# Shaping a helical minibinder for a YD repeat-containing protein

An arginine stands out on the strands of this binding site, a positive charge among leucines, isoleucines and aromatic rings. The site belongs to a YD repeat-containing protein from Alphaproteobacteria, and the sequence used here may be a single domain of it.

Target sequence: MNASVFDSVLLRDALGVSELMTSRYAYDANGNVEYIGLAKPGTSEDAPGWLIRKIAYDAQQRPASIKFPDGRANIGQVWDARAGYTYL

The binder has 68 residues, arranged as two helices joined by a loop.

Starting design: DNDERRRRIRRALEILERLLDELEEWAEDNADSEDGGEAMMIYIIIYTHLLFYYLYLQEILDEIDADD

Co-folded model of the target and the binder:
């Protein structure tokens, strides 16, 4: 990865992307992250606009799968509805 | 200029696609390491952020195309 690409992407990931999004984390009974949600700043938790992923863990509490609502990667889910989706 | 905006966004999308591929390869190489669970969580977080940015830029590109 050349320096120009490095500066462009890593800076956006470290500084710009976190500034351009709001995040939510929901945890299971073991304290592990079960849901990750990202949306534009100011998006309400009961409004569409979230990218949501669900993480499942194995018996050793290591991440074993990470899935999308209806198996589709898009920015249109509702954070408050996260438990009701079918994750594929 | 919409043509220039499209070119810049498509260039960024190409870079993001390559980075997502490289990250996936890194995760596969580290899946069986002693720190495999930690490596997988790092992968998941970074991948999700890159994917969000990719989808967001794709939406902007679609808006530009719709305005033409």
């Amino acid at each position: 990865m050349n320096a120009s690409v490095f500066d462009s992407v890593l800076l956006r990931d470290a500084l710009g992307v976190s500034e351009l999004m709001t995040s939510r984390y929901a945890y299971d009974a073991n304290g592990n992250v079960e849901y990750i949600g990202l949306a534009k700043p100011g998006t309400s938790e009961d409004a569409p606009g979230w990218l949501i992923r669900k993480i499942a863990y194995d018996a050793q509490q290591r991440p074993a799968s990470i899935k999308f609502p209806d198996g589709r990667a898009n920015i249109g889910q509702v954070w408050d509805a996260r438990a009701g989706y079918t994750y594929l | 200029d919409n043509d220039e905006r499209r070119r810049r966004i498509r260039r960024a999308l190409e870079i993001l696609e390559r980075l997502l591929d490289e990250l996936e390869e890194w995760a596969e190489d580290n899946a069986d390491s002693e720190d495999g669970g930690e490596a997988m969580m790092i992968y998941i977080i970074i991948y999700t952020h890159l994917l969000f940015y990719y989808l967001y830029l794709q939406e902007i590109l679609d808006e530009i195309d719709a305005d033409d």

All structures and binding changes here come from a computer model, and none is measured.

The binder's second helix makes most of the initial contact. Its M40, M41 and I44 gather around target P63, its T48 meets the arginine, target R53, and its L51, F52 and L55 cover a hydrophobic patch around target L51. Each step edits the working design, meaning the best binder so far, and is compared with it. Edits always refer to binder positions.

## Step 1: T48V, L51H and L55G

These edits produce far weaker predicted binding, and the working design stays as it is. The model cannot place the variant reliably, so only the old contacts offer clues. Valine lacks the hydroxyl that T48 offers target R53, histidine brings polarity beside target F68, and glycine removes the side chain covering target L51, A73, N74 and I75. Any of these could contribute.

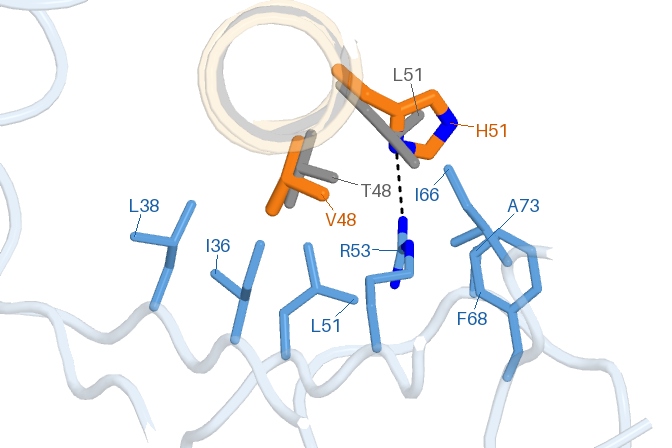
T48V and L51H near target L38, R53 and F68, with old side chains gray, new ones orange and target residues blue. Here and below, any dashes link polar atoms that lie close in one sampled model; the text goes by what most predictions agree on, which may be fewer bonds.

## Step 2: D21R and Y56W

Judged against the working design, this variant's modelled hold is firmer, and both edits are kept. Binder Y56 rests only against target K40, whereas tryptophan also reaches target L15, V17 and P41. Salt bridges appear between binder R8 and target D13, and between binder E59 and target K40. Position 21, in the first helix, has no lasting contact either way, so the larger ring is the likelier cause, though it is not tested alone.

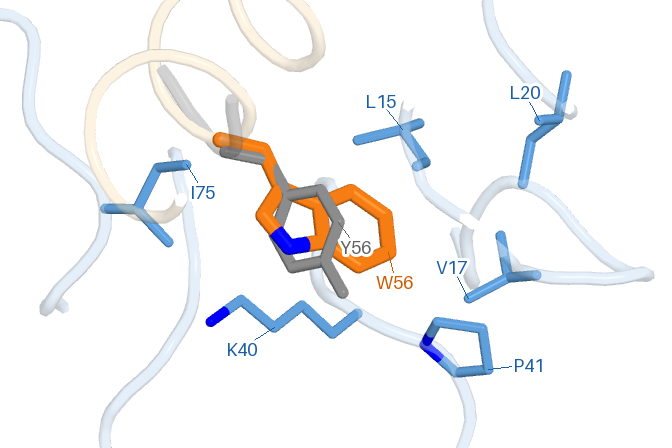
Y56W beside target L15, V17, K40 and P41.

## Step 3: T48S and D65N

Per the model, binding moves neither up nor down to any clear degree, and neither edit is adopted. Serine preserves the hydrogen bond to target R53 but gives up threonine's packing against target I36, L38 and R53. Binder position 65 stays out of the interface. The hydroxyl therefore seems to matter more than the methyl group at position 48.

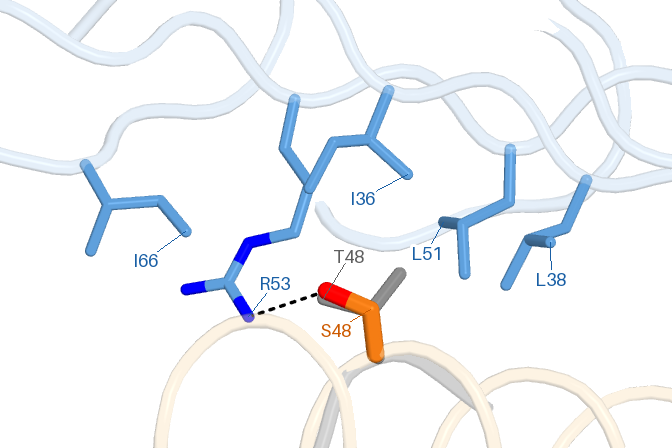
T48S with target I36, L38 and R53.

## Step 4: I15D, M40T and L55R

The result is much weaker computed binding, so the edits are dropped. No dependable complex emerges. Aspartate would put a negative charge where binder I15 meets target D7 and L10, and threonine shortens the side chain lying on target P63. Arginine would bring a charge against target L51 and I75. Each is a plausible liability.

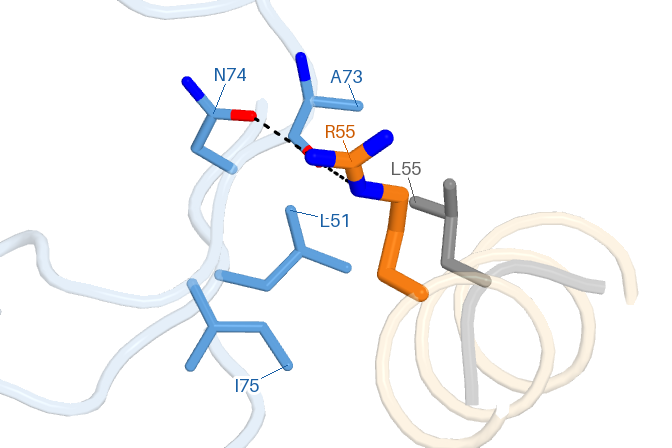
L55R near target L51, A73, N74 and I75.

## Step 5: N30Q, T48S and W56Y

The variant's predicted grip is far looser than that of the working design, which stands. Its position on the target is uncertain. Binder N30 has no regular partner and T48S is tolerated in step 3, which points toward losing tryptophan's reach to target L15, V17 and P41. Yet the starting design docks with tyrosine here, so the combined trimming of positions 48 and 56 may be what matters.

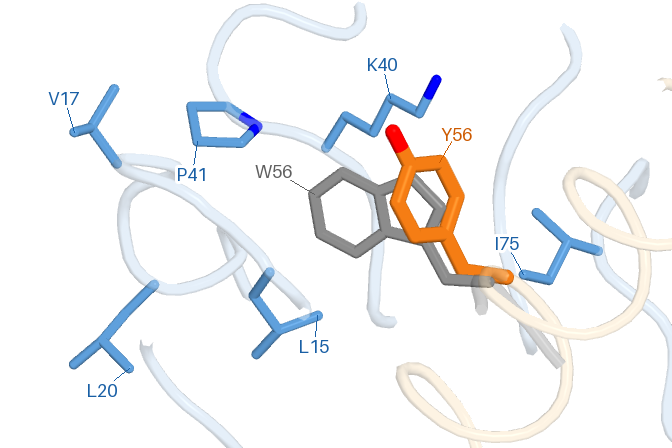
W56Y alongside target L15, V17, K40 and P41.

## Step 6: S33G and M40R

Modelled binding moves upward, and both edits enter the working design. Arginine retains methionine's packing against target P63 and adds a hydrogen bond to that residue's backbone. Its long hydrocarbon stem and polar tip suit this double role. Binder G33 makes no persistent contact, although a more flexible loop could share the credit.

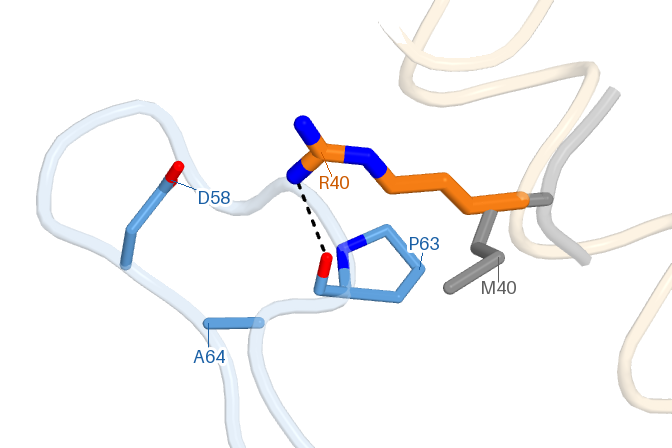
M40R near target D58, P63 and A64.

## Step 7: R18K, F52Y and E59D

What these edits produce is far weaker predicted binding, and they are discarded. Binder K18 gains a salt bridge to target D7, while Y52 keeps most of phenylalanine's packing and hydrogen-bonds to the backbone of target K40. However, the shorter D59 loses its salt bridge to that lysine. Binder R8, Y53 and W56 also lose touch with target D13, L15 and V17, respectively. New polar bonds apparently fail to offset the wider disturbance.

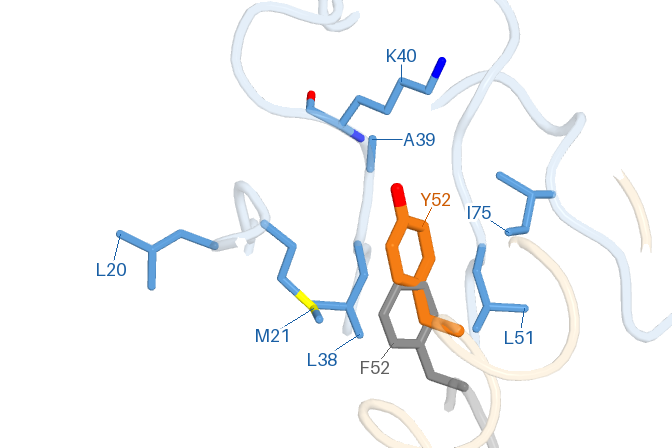
F52Y among target M21, L38, K40, L51 and I75.

## Step 8: G37Y and L55A

Against the working design, the computed hold is much looser, and neither edit survives. The model finds no convincing arrangement. Alanine probably cannot span target L51, N74 and I75 as leucine does, and tyrosine may crowd the place where binder G37 grazes target R62 and P63.

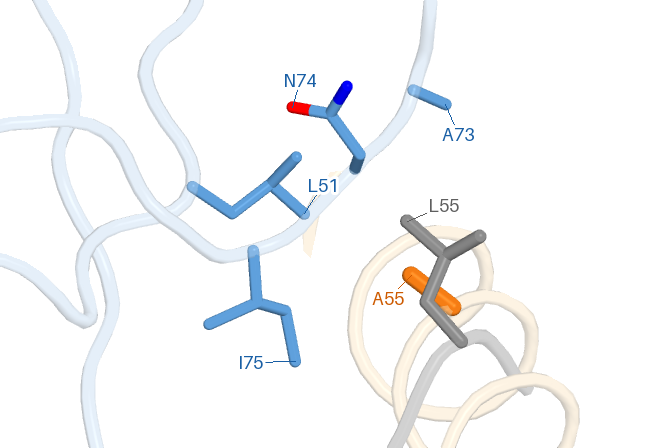
L55A facing target L51, N74 and I75.

## Step 9: Y53A, E59R and I60V

Predicted binding falls steeply, leaving the working design unchanged. With no trustworthy new structure, the reasons must be inferred. Alanine removes the ring lying against target L11, L15, L20 and M21. Arginine turns an attraction to target K40 into a likely repulsion, and valine shortens the side chain touching target L15.

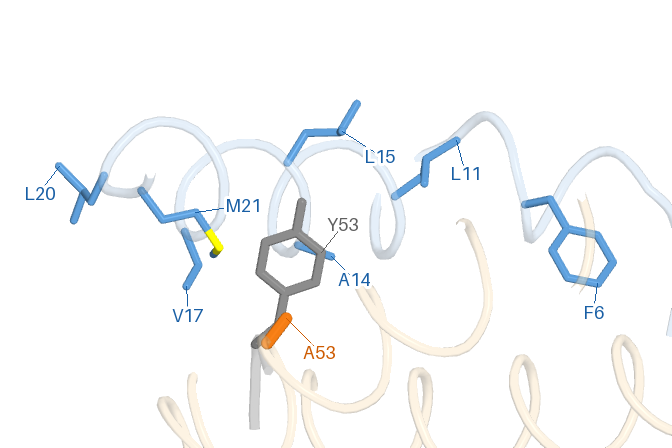
Y53A with target L11, L15, L20 and M21.

## Step 10: D3E, E34P and H49K

These edits yield weaker binding in the model and are set aside. Lysine lies against target M21 and L38 just as histidine does, binder positions 3 and 34 remain uninvolved, and binder L55 even gains contact with target A73. The contacts do not explain the decline. A charge near hydrophobic residues or a stiffened loop might.

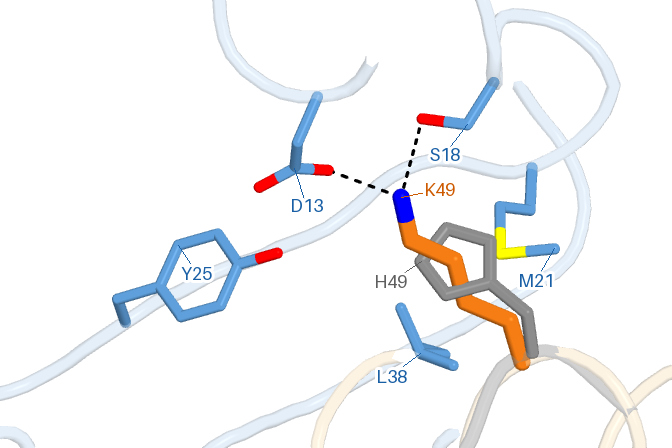
H49K near target M21, Y25 and L38, with the old binder laid onto the new pose.

## Step 11: F52W and L55I

This variant's expected hold is far looser than the working design's, so it goes no further. Its docking is unresolved. Binder F52 sits among target M21, L38, A39, K40, L51 and I75, where tryptophan may be too bulky. Isoleucine branches closer to the backbone than leucine and may fit poorly by target I75. Hydrophobic character alone seems insufficient.

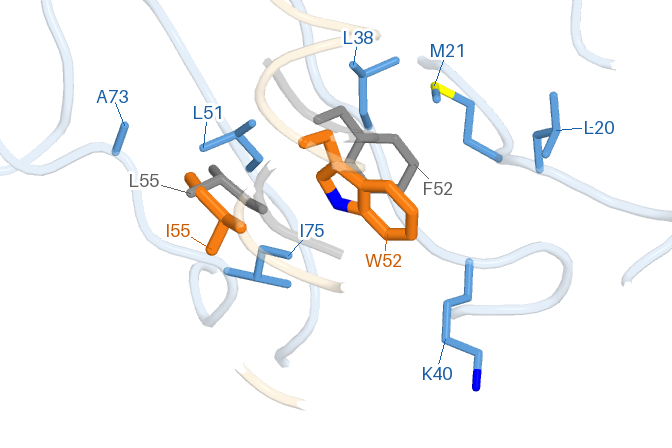
F52W and L55I among target M21, L38, L51 and I75.

## Step 12: G37A and Y47D

Per the model, binding rises, and both edits are carried forward. Binder Y47 only brushes target R53, whereas aspartate forms a salt bridge with it. Alanine settles against target R62, which glycine scarcely reaches, and generally stabilizes a helix. Either gain could outweigh the packing lost between binder I44 and target P63, and between binder L51 and target L51.

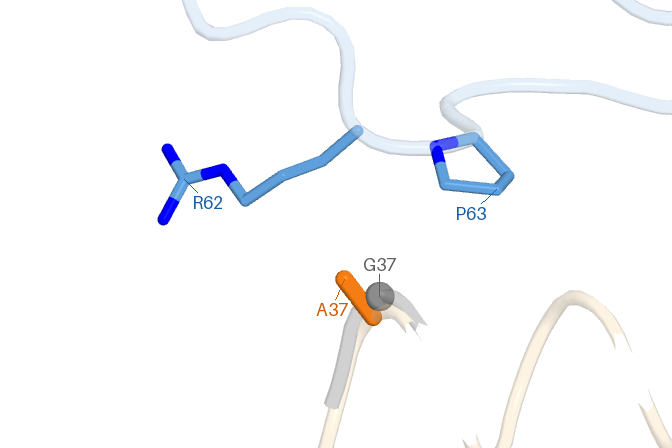
G37A beside target R62 and P63.

## Step 13: A37G and H49P

The pair produces much weaker predicted binding and is rejected. Glycine gives up the packing against target R62. Proline still meets target M21 and L38, but binder L19 parts from target V5. Since earlier working designs tolerate G37, proline is the stronger suspect: it lacks the backbone hydrogen needed in the middle of a helix.

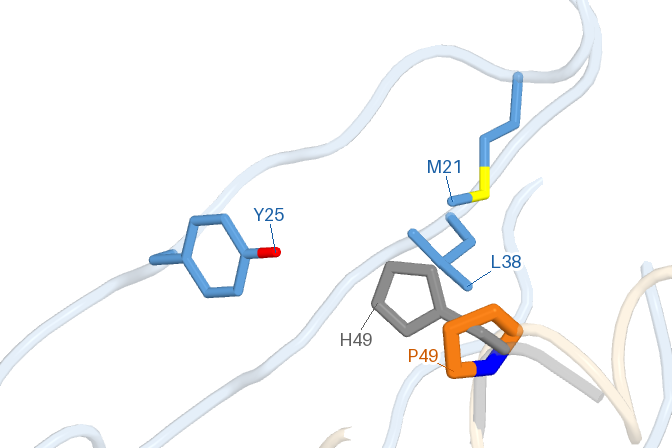
H49P with target M21, Y25 and L38.

## Step 14: T48E and W56Q

Judged against the working design, the modelled grip is far looser, and the edits are left behind. No reliable placement is found. Glutamate could in principle pair with target R53, but it is longer than threonine and would carry charge toward target L38. Glutamine lacks the broad ring that covers target L15, V17, K40 and P41.

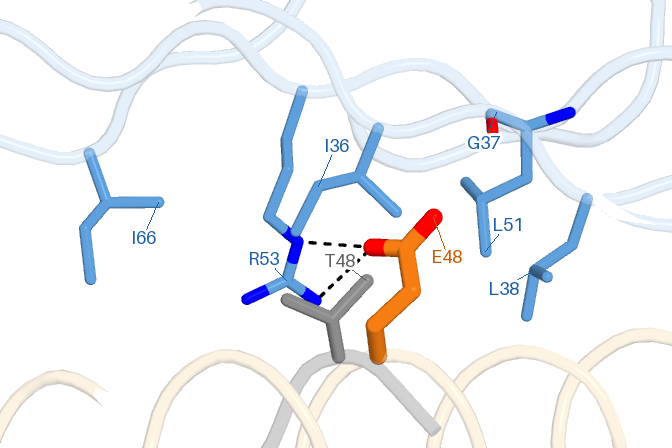
T48E near target I36, L38 and R53.

## Step 15: E22L and L55Y

Computed binding moves downward, so the working design remains. Tyrosine hydrogen-bonds to the backbone of target A73 but loses leucine's contact with target L51 and I75. Binder position 22 loses its faint touch on target M1, as binder L23 separates from that methionine and binder L16 and L50 from target F6. The hydrogen bond seems a poor trade for the lost packing.

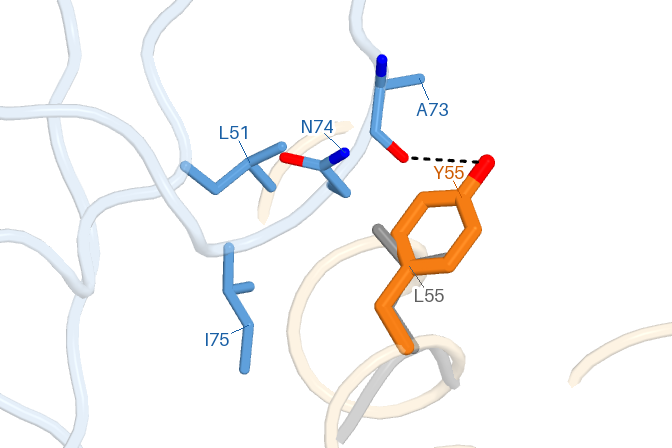
L55Y beside target L51, A73, N74 and I75.

## Step 16: R40S and Y53H

These edits give far weaker predicted binding and are not retained. Serine still touches target P63 but makes no hydrogen bond to its backbone. Binder Y53 nestles among target F6, L11, L15, L20 and M21, whereas the smaller, more polar histidine merely skims target E19 and M21. Both losses probably count, along with lost first-helix packing against target V5 and F6.

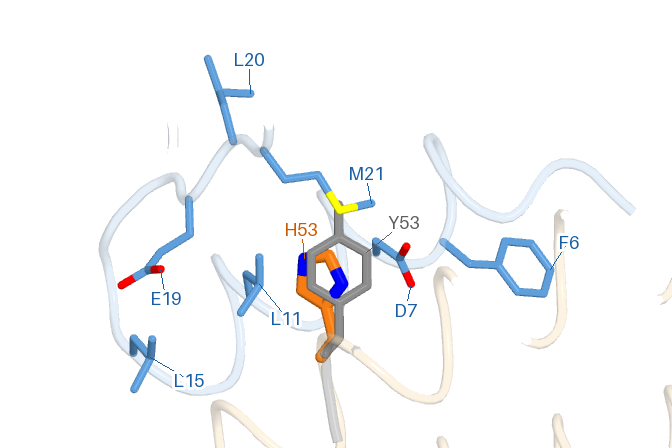
Y53H among target F6, L11, L15, E19, L20 and M21.

## Step 17: E14R, L20M and A27L

The variant's predicted hold is firmer, and it becomes the working design. All three positions lie in the binder's first helix, and none consistently touches the target before or after, so the contacts leave the gain unexplained. Better packing between the binder's helices or a more suitable overall charge is possible.

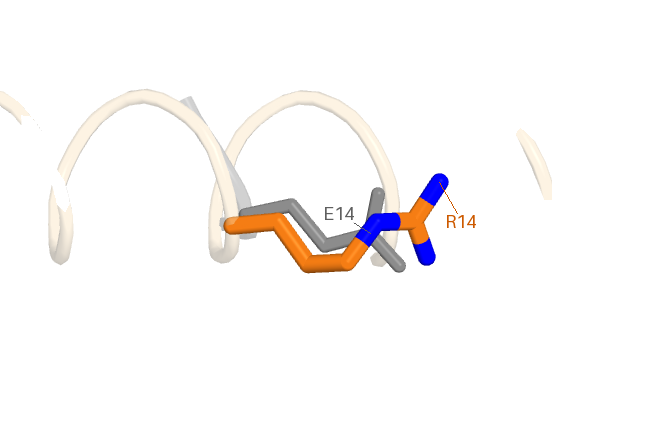
E14R, with no target residue close enough to be drawn.

## Step 18: A12Y, F52L and L55H

In the model, binding drops sharply, and the edits are discarded. The complex is too uncertain to interpret. Leucine may underfill the space by target M21, L38 and I75, and histidine puts a polar ring near target L51. Tyrosine also adds bulk where binder A12 just reaches target A14.

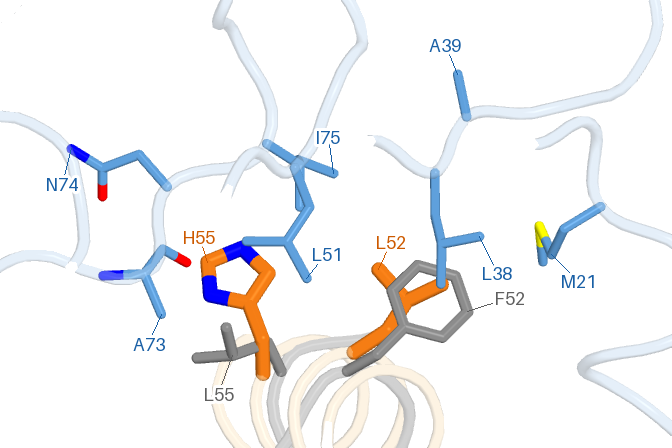
F52L and L55H near target M21, L38, L51 and I75.

## Step 19: I15F and F52E

What this pair produces is far weaker computed binding, and the working design is retained. The model settles on no credible docking. Glutamate would place a charge in the largely hydrophobic pocket of target M21, L38, L51 and I75, which is probably costly. A larger ring where binder I15 grazes target L10 may also contribute.

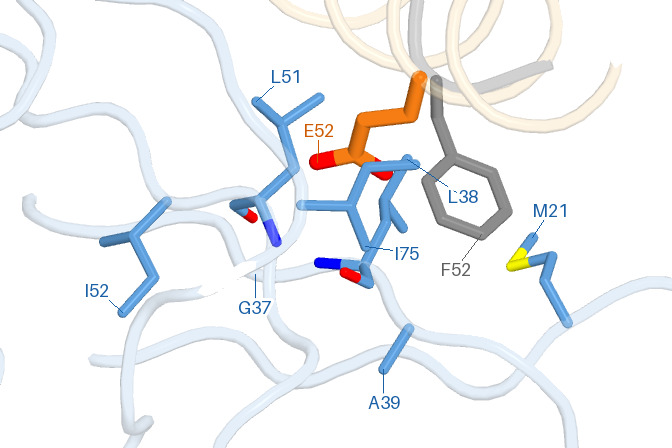
F52E among target M21, L38, L51 and I75, with the variant laid onto the earlier design's pose.

## The resulting design

The best design overall comes from step 17 and carries E14R, L20M, D21R, A27L, S33G, G37A, M40R, Y47D and Y56W. Its predicted binding is far better than the starting design's, and the model is confident about its interface.

Final design: DNDERRRRIRRALRILERLMRELEEWLEDNADGEDGAEARMIYIIIDTHLLFYYLWLQEILDEIDADD

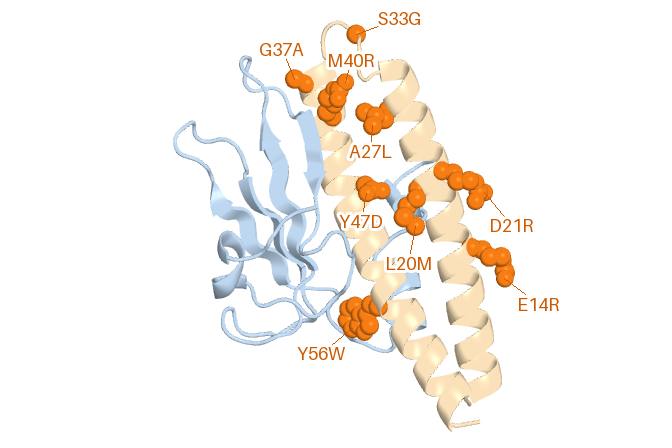
The whole final complex, with the target pale blue, the binder pale orange and side chains that differ from the start as orange spheres.

## What this target wants from a binder

The predictions favor a helix with a closely fitted hydrophobic face. Binder F52 fills the pocket around target M21, L38 and I75, and binder L55 covers target L51 and A73. Large aromatics suit the neighboring surface: binder Y53 against target L11, L15 and L20, and binder W56 against target V17, K40 and P41. Binder I44, H49 and L51 extend this face across the strands.

Around it, the predictions favor matched polar groups. Target R53 takes an aspartate at binder position 47 and a small hydroxyl side chain at 48. Binder E59 pairs with target K40, and binder R8 with target D13. Near target R62 and P63, the preferred designs carry alanine at 37 and arginine at 40.

The predictions disfavor variants that change the size, shape or polarity of binder F52 or L55, shrink the rings at 53 or 56, shorten or reverse the charged side chain at 59, or put proline or lysine at 49. Because every step combines edits, these preferences are inferences, best supported where different substitutions at one position point the same way.